The target was a DUF4440 domain-containing protein.

Target sequence: MKKWLILALILSCCTFNSFAQSPNSVKLVNAVQEFTQLMIHPDEAQLKKITHKKLSYGHSSGHQEDQASFIASLMTGKSDFVSINLNEQTYNVVDDIGIVRHILVAETNDNGTPGKVRIGVLMIWRDVGESWKLLARQAYKVPQ

Starting minibinder sequence: QPPDQYLNDEQIAQIQLALLRQQERQLEQRLRQARSSGEDADDIEKHLRMVQYLREQTEAFLRRAEQKRQQQQ

The predicted pose of the binder on its target:
Amino acid sequence: MKKWLILALILSCCTFNSFAQSPNSVKLVNAVQEFTQLMIHPDEAQLKKITHKKLSYGHSSGHQEDQASFIASLMTGKSDFVSINLNEQTYNVVDDIGIVRHILVAETNDNGTPGKVRIGVLMIWRDVGESWKLLARQAYKVPQ
Amino acid sequence: QPPDQYLNDEQIAQIQLALLRQQERQLEQRLRQARSSGEDADDIEKHLRMVQYLREQTEAFLRRAEQKRQQQQ
Repeated sequence: MKKWLILALILSCCTFNSFAQSPNSVKLVNAVQEFTQLMIHPDEAQLKKITHKKLSYGHSSGHQEDQASFIASLMTGKSDFVSINLNEQTYNVVDDIGIVRHILVAETNDNGTPGKVRIGVLMIWRDVGESWKLLARQAYKVPQ
Repeated sequence: QPPDQYLNDEQIAQIQLALLRQQERQLEQRLRQARSSGEDADDIEKHLRMVQYLREQTEAFLRRAEQKRQQQQ
């Protein structure tokens, strides 16, 4: 019984793989949405999977983090997003590179201190065959 | 290098809405299963509330976009 259940799940995954012919831009939109959800409710394993090991994560202050530091900041609540709205979104796929821009508007609770942020964001994503991984993200200040 | 995507804001929102609706259905099923088995459902409930919030925001954006087109006609 258990072996047949595992086989059925594997066959279901194979059937789902036939849908991998979906446009690459749709997969990128979905990856950005999943990453946004992980910024609100972080999970270390999923964050490691969706980001590149060479991640460069830049804050609007000019502070930069690598993958390990970024994930640790979310997992410890040093960086804590309560809610996120992405406005003025653009998606551009060039070969295996995804260029994503948006205005991020969020309520935060960094280290337990409530705050609000409105920043511009550039993301560089890389298609690594089976998925998109976030390679670089830079926030920048925008007029209110 | 010019953008070569065809997705406008409404198309992006429709893609996001489809994913959020799928996630919501899956989380509702997981929540029912956790409750019937007596498992702790707190993380599932938090995730569901986040997905519902994002779905509602996406739907509100689409309603405003439709109203704006109607006003321009």

All structures and binding outcomes came from computational modelling of the interface, and none was measured.

## Mutant 1: V51K

V51, in the binder's second helix, only grazed target Q37 before the change V51K. Predicted affinity decreased sharply relative to the starting design. The mutant could not be placed reliably on the target, leaving its contacts unknown. So slight an original contact does not explain the loss, although lysine may have disturbed the packing of the binder's own helices.

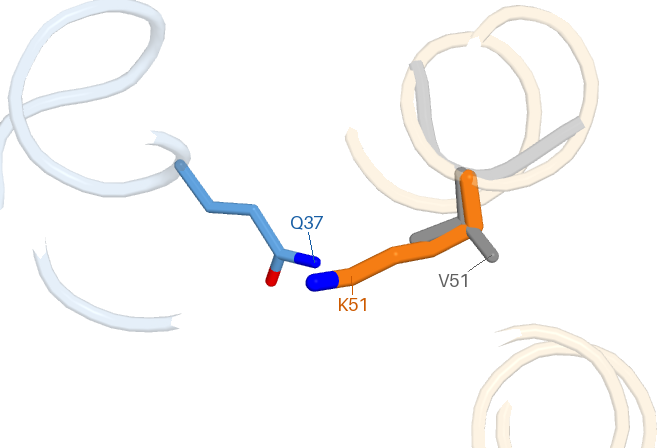
V51K laid onto the earlier design's pose near target Q37, with the old side chain in gray, the new one in orange and target residues in blue. Only one of the repeated predictions is pictured each time, with dashes for its possible hydrogen bonds; the text follows the consensus of the predictions, so the two can differ.

## Mutant 2: K46I

K46I replaced a helix 2 lysine that rested against target H41. The mutant was predicted to bind much more weakly than the start, and no dependable model of the complex emerged. A long, flexible lysine can lie along a histidine ring while keeping its charge in water, which the shorter, branched isoleucine probably could not imitate.

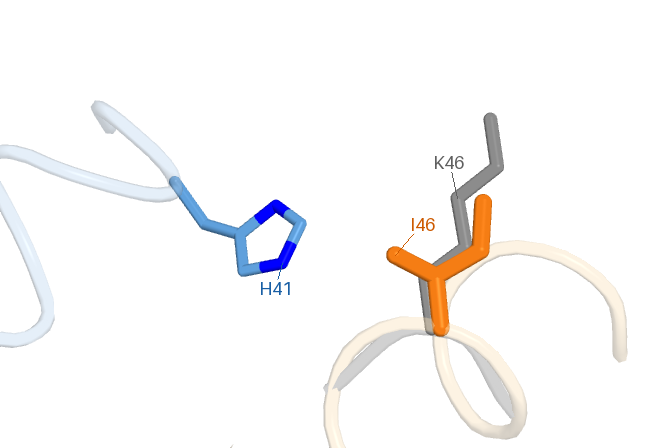
K46I overlaid on the earlier design's pose, beside target H41.

## Mutant 3: I12L and K46Y

I12L altered a helix 1 residue lying against target Q89 and Y91, while K46Y replaced the lysine next to target H41. Predicted binding was greatly reduced from that of the start. The bound arrangement was uncertain, and either the different branching at position 12 or the bulky ring at position 46 could have been responsible.

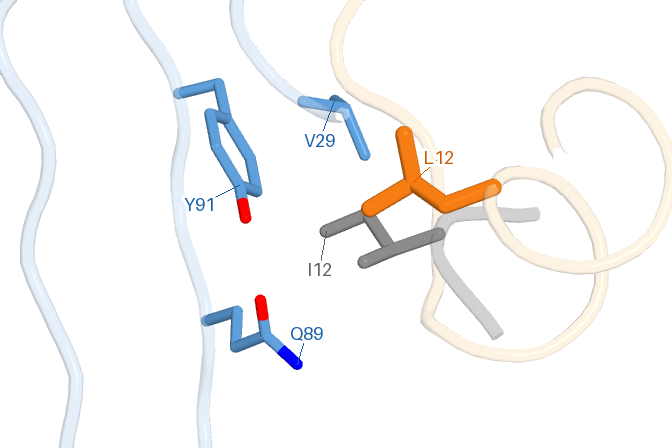
I12L with target V29, Q89 and Y91.

## Mutant 4: I12L and L54E

Here I12L, beside target Q89 and Y91, was paired with L54E, at a helix 2 leucine that contacted target Q37. There was a large decrease in predicted affinity against the start, with no trustworthy structure to inspect. Partly burying a charged glutamate may have been costly. However, I12L was never tested alone, so its share of this loss and the previous one remained unknown.

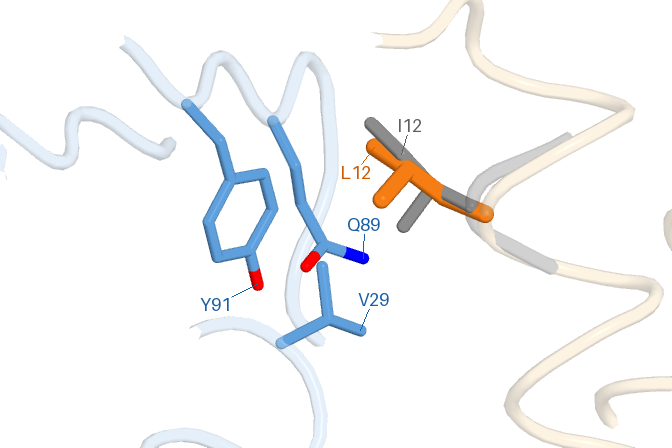
I12L laid onto the earlier design's pose, with target V29, Q89 and Y91.

## Mutant 5: M50Y

Binder M50, in helix 2, sat against a patch formed by target Q37, I40 and H41. With M50Y, predicted binding was reduced compared with the start. The position of the tyrosine could not be established, but a rigid, broad ring plausibly fitted this patch less well than an aliphatic side chain.

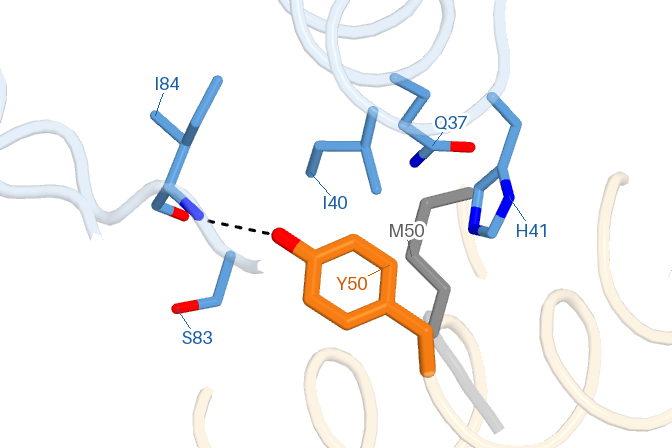
M50Y with target Q37, I40, H41, S83 and I84.

## Mutant 6: Q16H

Q16H replaced a helix 1 glutamine that leaned on target Q33 and hydrogen-bonded to target Q89. Predicted affinity fell far below that of the start, and the model did not settle on a binding mode. Histidine can also donate and accept hydrogen bonds, but its ring holds the polar atoms in a different geometry, which may have prevented the bond to Q89.

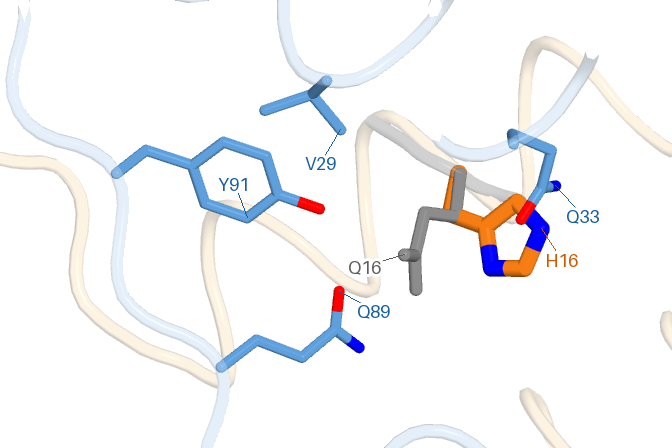
Q16H overlaid on the earlier design's pose, among target V29, Q33, Q89 and Y91.

## Mutant 7: Q23N

Binder Q23, further along helix 1, formed a hydrogen bond with target Q37. The Q23N mutant was predicted to bind far more weakly than the start. Its contacts could not be assigned. Because asparagine keeps the amide but is one methylene shorter, the result suggested that the bond depended on the reach and positioning of glutamine.

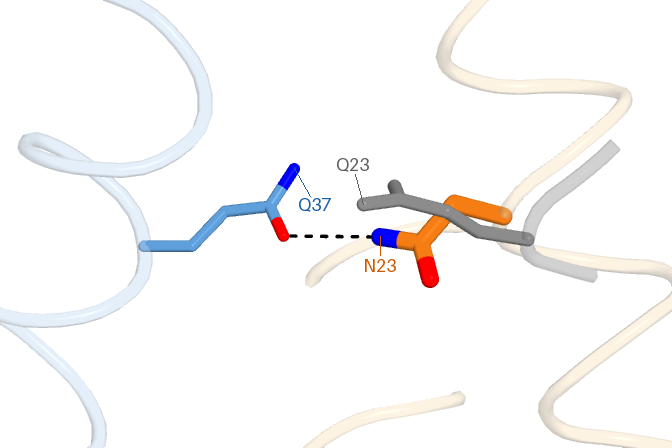
Q23N with target Q37.

## Mutant 8: I15R

I15R introduced arginine in helix 1, where isoleucine had covered V26 and V29 of the target helix. Relative to the start, predicted binding was strongly reduced, and no reliable complex was obtained. The two valines offer a nonpolar surface with nothing to compensate a charge, making them a likely mismatch for arginine.

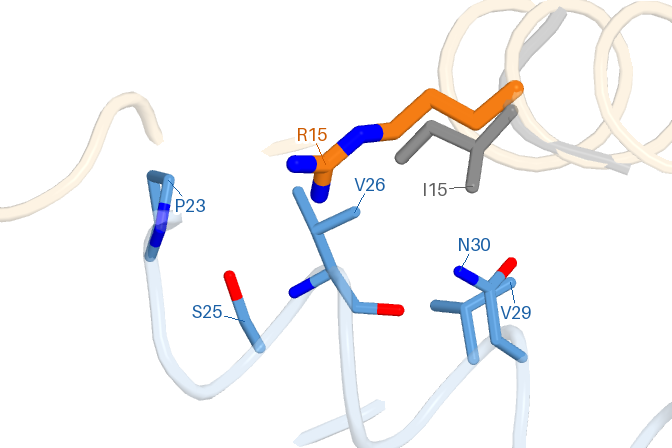
I15R laid onto the earlier design's pose, with target P23, S25, V26, V29 and N30.

## Mutant 9: L54K

The single change L54K exchanged the helix 2 leucine adjoining target Q37 for lysine. Predicted affinity decreased from the starting level, and the placement of the binder was unresolved. The hydrocarbon stem of lysine may have replaced some of the leucine's packing, while its charged tip was less easily accommodated.

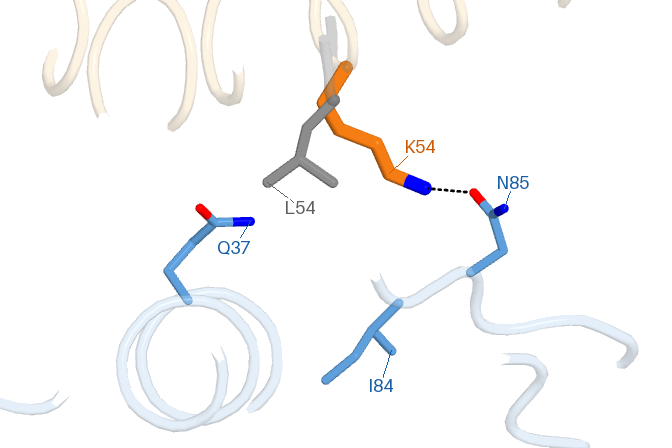
L54K with target Q37, I84 and N85.

## Mutant 10: L54S

L54S put a small polar residue in place of the same leucine at target Q37. This mutant was predicted to bind much more weakly than the start. No convincing structure was available, but the larger loss with serine than with lysine was consistent with a need for hydrocarbon bulk at position 54.

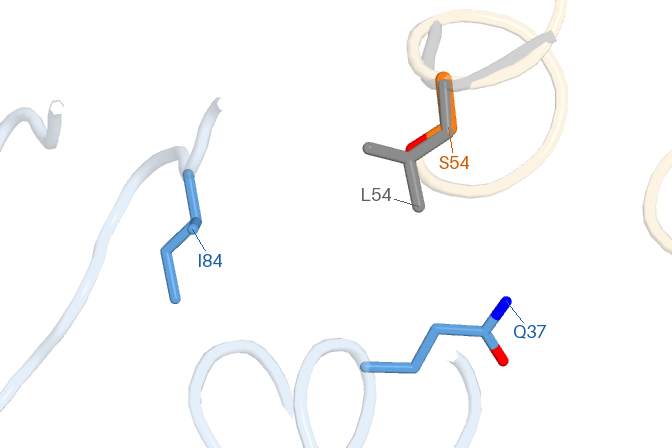
L54S superimposed on the earlier design's pose, near target Q37 and I84.

## Mutant 11: L7Q

Binder L7, in the loop preceding helix 1, made only glancing contact with target S25 and V29. L7Q brought a large decrease in predicted affinity from the start, and the bound geometry was left in doubt. Those light contacts did not account for the effect, though the leucine might have helped to position the loop through nonpolar packing.

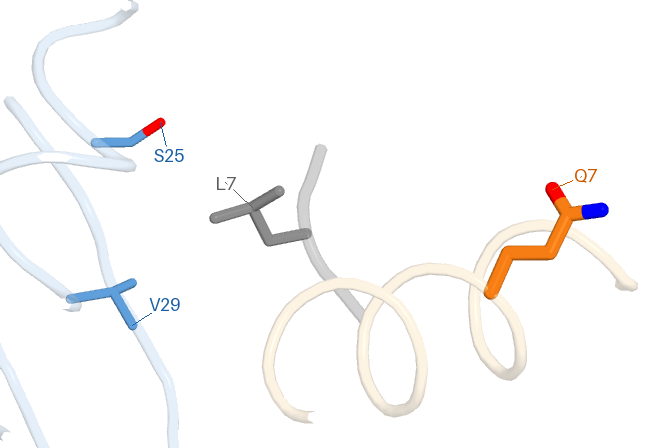
L7Q laid onto the earlier design's pose, beside target S25 and V29.

## Mutant 12: M50L

M50L substituted leucine for the helix 2 methionine that met target Q37, I40 and H41. Predicted binding was improved over the start, and this mutant became the best design so far. Leucine touched the same target residues, while the binder shifted its position. Being compact and less flexible than methionine, it may have filled the patch with a smaller loss of side-chain freedom. M50L was carried forward.

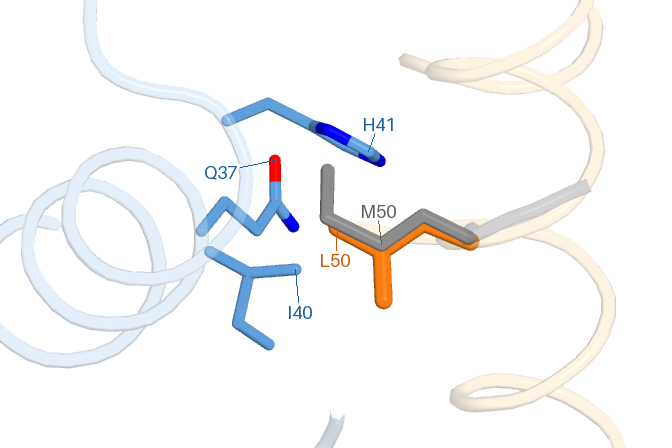
M50L with target Q37, I40 and H41.

## Mutant 13: L20K and H47Y

L20K replaced a helix 1 leucine lying on target Q33, and H47Y replaced a helix 2 histidine hydrogen-bonded to target Q37. Compared with the M50L design, predicted affinity decreased steeply. The complex was too uncertain to reveal new contacts. Added charge at position 20 or a disrupted hydrogen bond at position 47 could each have contributed, and the two were not separated.

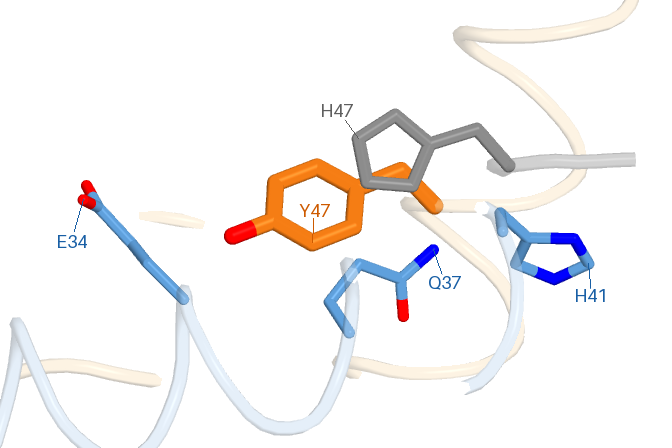
H47Y with target E34, Q37 and H41.

## Mutant 14: D9H and I15W

Two helix 1 changes were combined: D9H, at a residue that brushed target Q89, and I15W, at the contact with target V26 and V29. Predicted binding was greatly reduced relative to the best design so far, with no well-defined docking arrangement. Tryptophan may have been too large for the site over the valines, but losing an aspartate near the start of a helix, where negative charge is often stabilizing, could also have mattered.

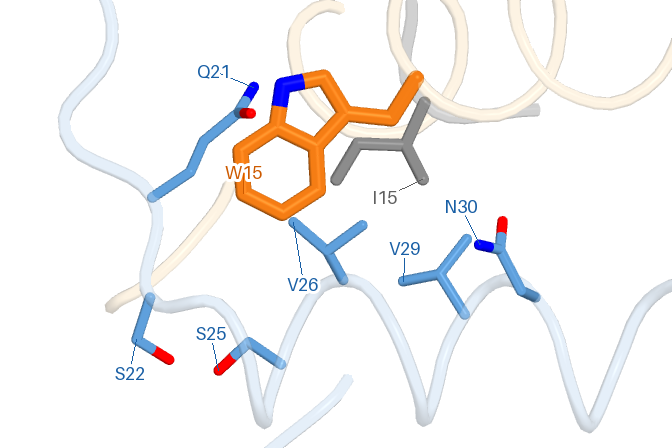
I15W overlaid on the earlier design's pose, with target Q21, S22, S25, V26, V29 and N30.

## Mutant 15: I15V and Q57S

I15V trimmed the side chain facing target V26 and V29, and Q57S altered a helix 2 residue without a persistent target contact. The mutant was predicted to bind more weakly than the M50L design. The binder moved, with V15 retaining both valine contacts and also touching target F19. These contacts did not explain the decrease. Valine may have packed less fully, but an effect of Q57S could not be excluded.

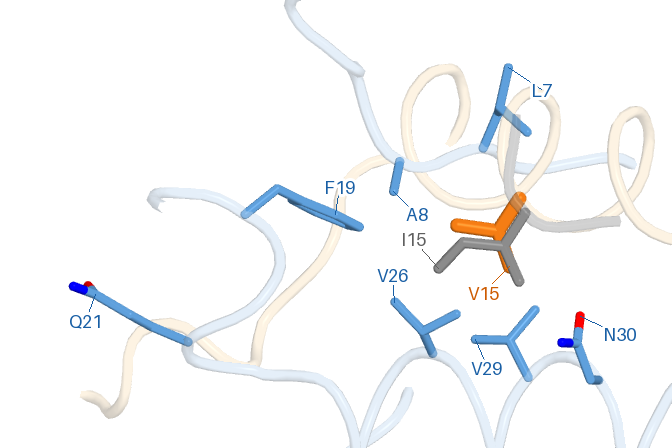
I15V with nearby target residues, including F19, Q21, V26, V29 and N30.

## Mutant 16: Q23F

Q23F placed an aromatic ring where the binder's glutamine had hydrogen-bonded to target Q37. Predicted affinity dropped far below that of the best design so far, and the interface could not be modelled reliably. The phenylalanine side chain cannot make that bond. Together with Q23N, this suggested that the position needed both a polar group and sufficient reach.

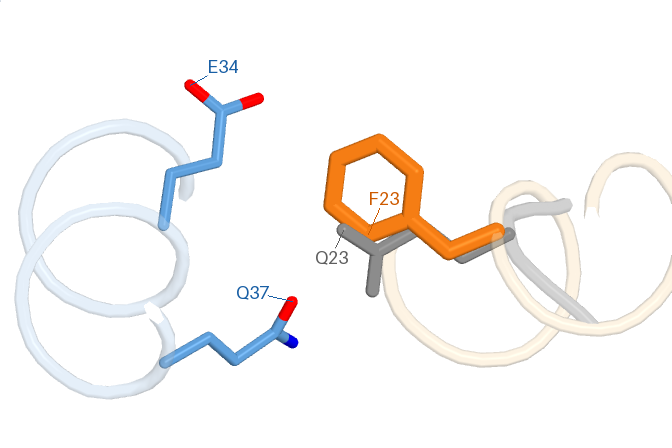
Q23F laid onto the earlier design's pose, near target E34 and Q37.

## Mutant 17: L50G

L50G removed the binder side chain that covered target Q37, I40 and H41. Against the M50L design, predicted binding was severely reduced, and the binder's orientation was unclear. Glycine probably left the patch uncovered and may also have destabilized helix 2. Of the residues tried here, medium-sized aliphatic ones fared best.

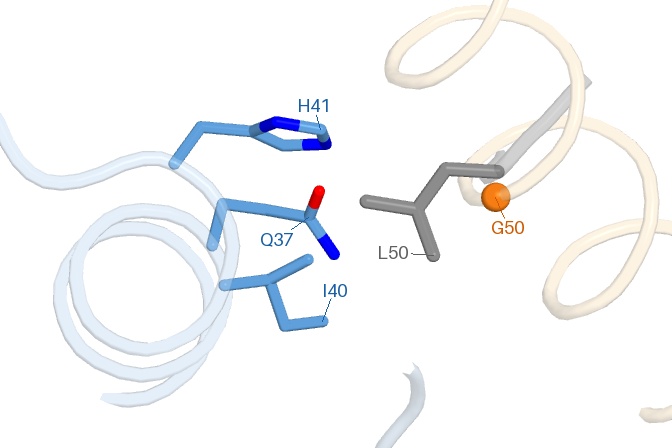
L50G with target Q37, I40 and H41.

## Mutant 18: I12V

I12V shortened the helix 1 isoleucine that lay against target Q89 and Y91. Predicted affinity increased over the M50L design, making this the best design so far, with both changes carried forward.

V12 kept the same partners, but the binder shifted and its N-terminal loop gained contacts with a target strand. Backbone hydrogen bonds formed between binder Q5 and target V93 and between binder L7 and target Y91, and L7 also nestled against Y91. Valine preserves the β-branching of isoleucine with one carbon fewer, which may have let the loop approach closely enough to pair with the strand.

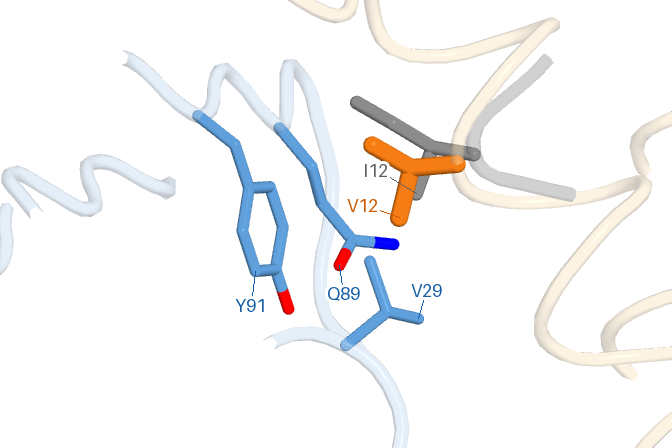
I12V with target V29, Q89 and Y91.

## Mutant 19: Q5E and L54M

Q5E changed a binder loop residue that hydrogen-bonded to target S25 and, backbone to backbone, to target V93. It was accompanied by L54M, at the helix 2 contact with target Q37. The mutant was predicted to bind much more tightly than the best design so far, and both changes were kept.

E5 hydrogen-bonded to target S22 instead of S25, retained the backbone bond and now also packed against V93. M54 still contacted Q37. Elsewhere, packing was lost between binder Q16 and target V29 and between binder Q57 and target N85. Glutamate may have been a better acceptor for a serine hydroxyl, and flexible methionine may have fitted Q37 more closely, but neither change could be credited alone.

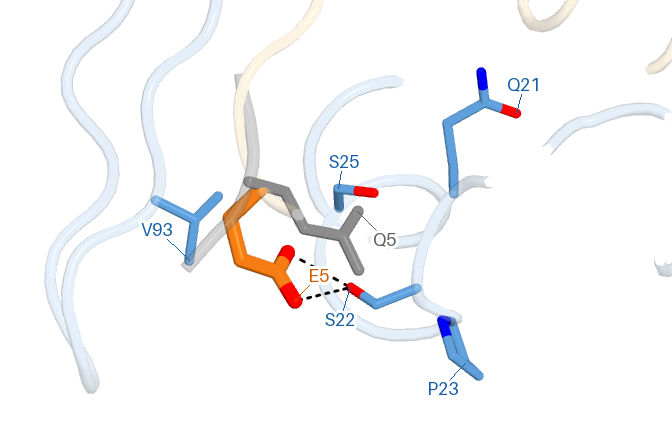
Q5E with target Q21, S22, P23, S25 and V93.

## Final design

The best design overall was mutant 19, carrying Q5E, I12V, M50L and L54M. It was predicted to bind far more tightly than the start, and its interface was modelled with confidence.

Final sequence: QPPDEYLNDEQVAQIQLALLRQQERQLEQRLRQARSSGEDADDIEKHLRLVQYMREQTEAFLRRAEQKRQQQQ

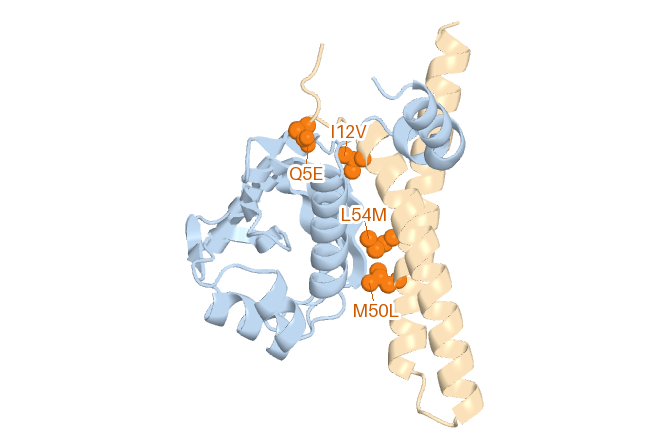
The final complex, with the target in pale blue, the binder in pale orange and the side chains that differ from the start as orange spheres.

## What the predictions favored

Along the target strand, the predictions favored backbone pairing of binder E5, L7 and D9 with target V93, Y91 and the adjoining Q89, respectively. Leucine was preferred to glutamine at binder position 7, and valine to isoleucine at position 12. Glutamate at position 5 was favored in combination with methionine at 54.

Against the target helix, they favored medium-sized nonpolar side chains: binder I15 on target V26 and V29, binder L50 on target Q37, I40 and H41, and leucine or methionine at binder position 54 on Q37. Polar contacts surrounded these, with binder Q16 bonding to target Q89, binder Q23 and H47 bonding to target Q37, and binder K46 lying against target H41.

The changes to avoid in the binder, judging from single mutants, were positive charge at positions 15, 51 or 54, very small residues at 50 or 54, aromatic rings at 23 or 50, and isoleucine at 46. Even polar substitutes for the glutamines at 16 and 23 greatly reduced predicted binding, suggesting that side-chain length and geometry mattered along with polarity.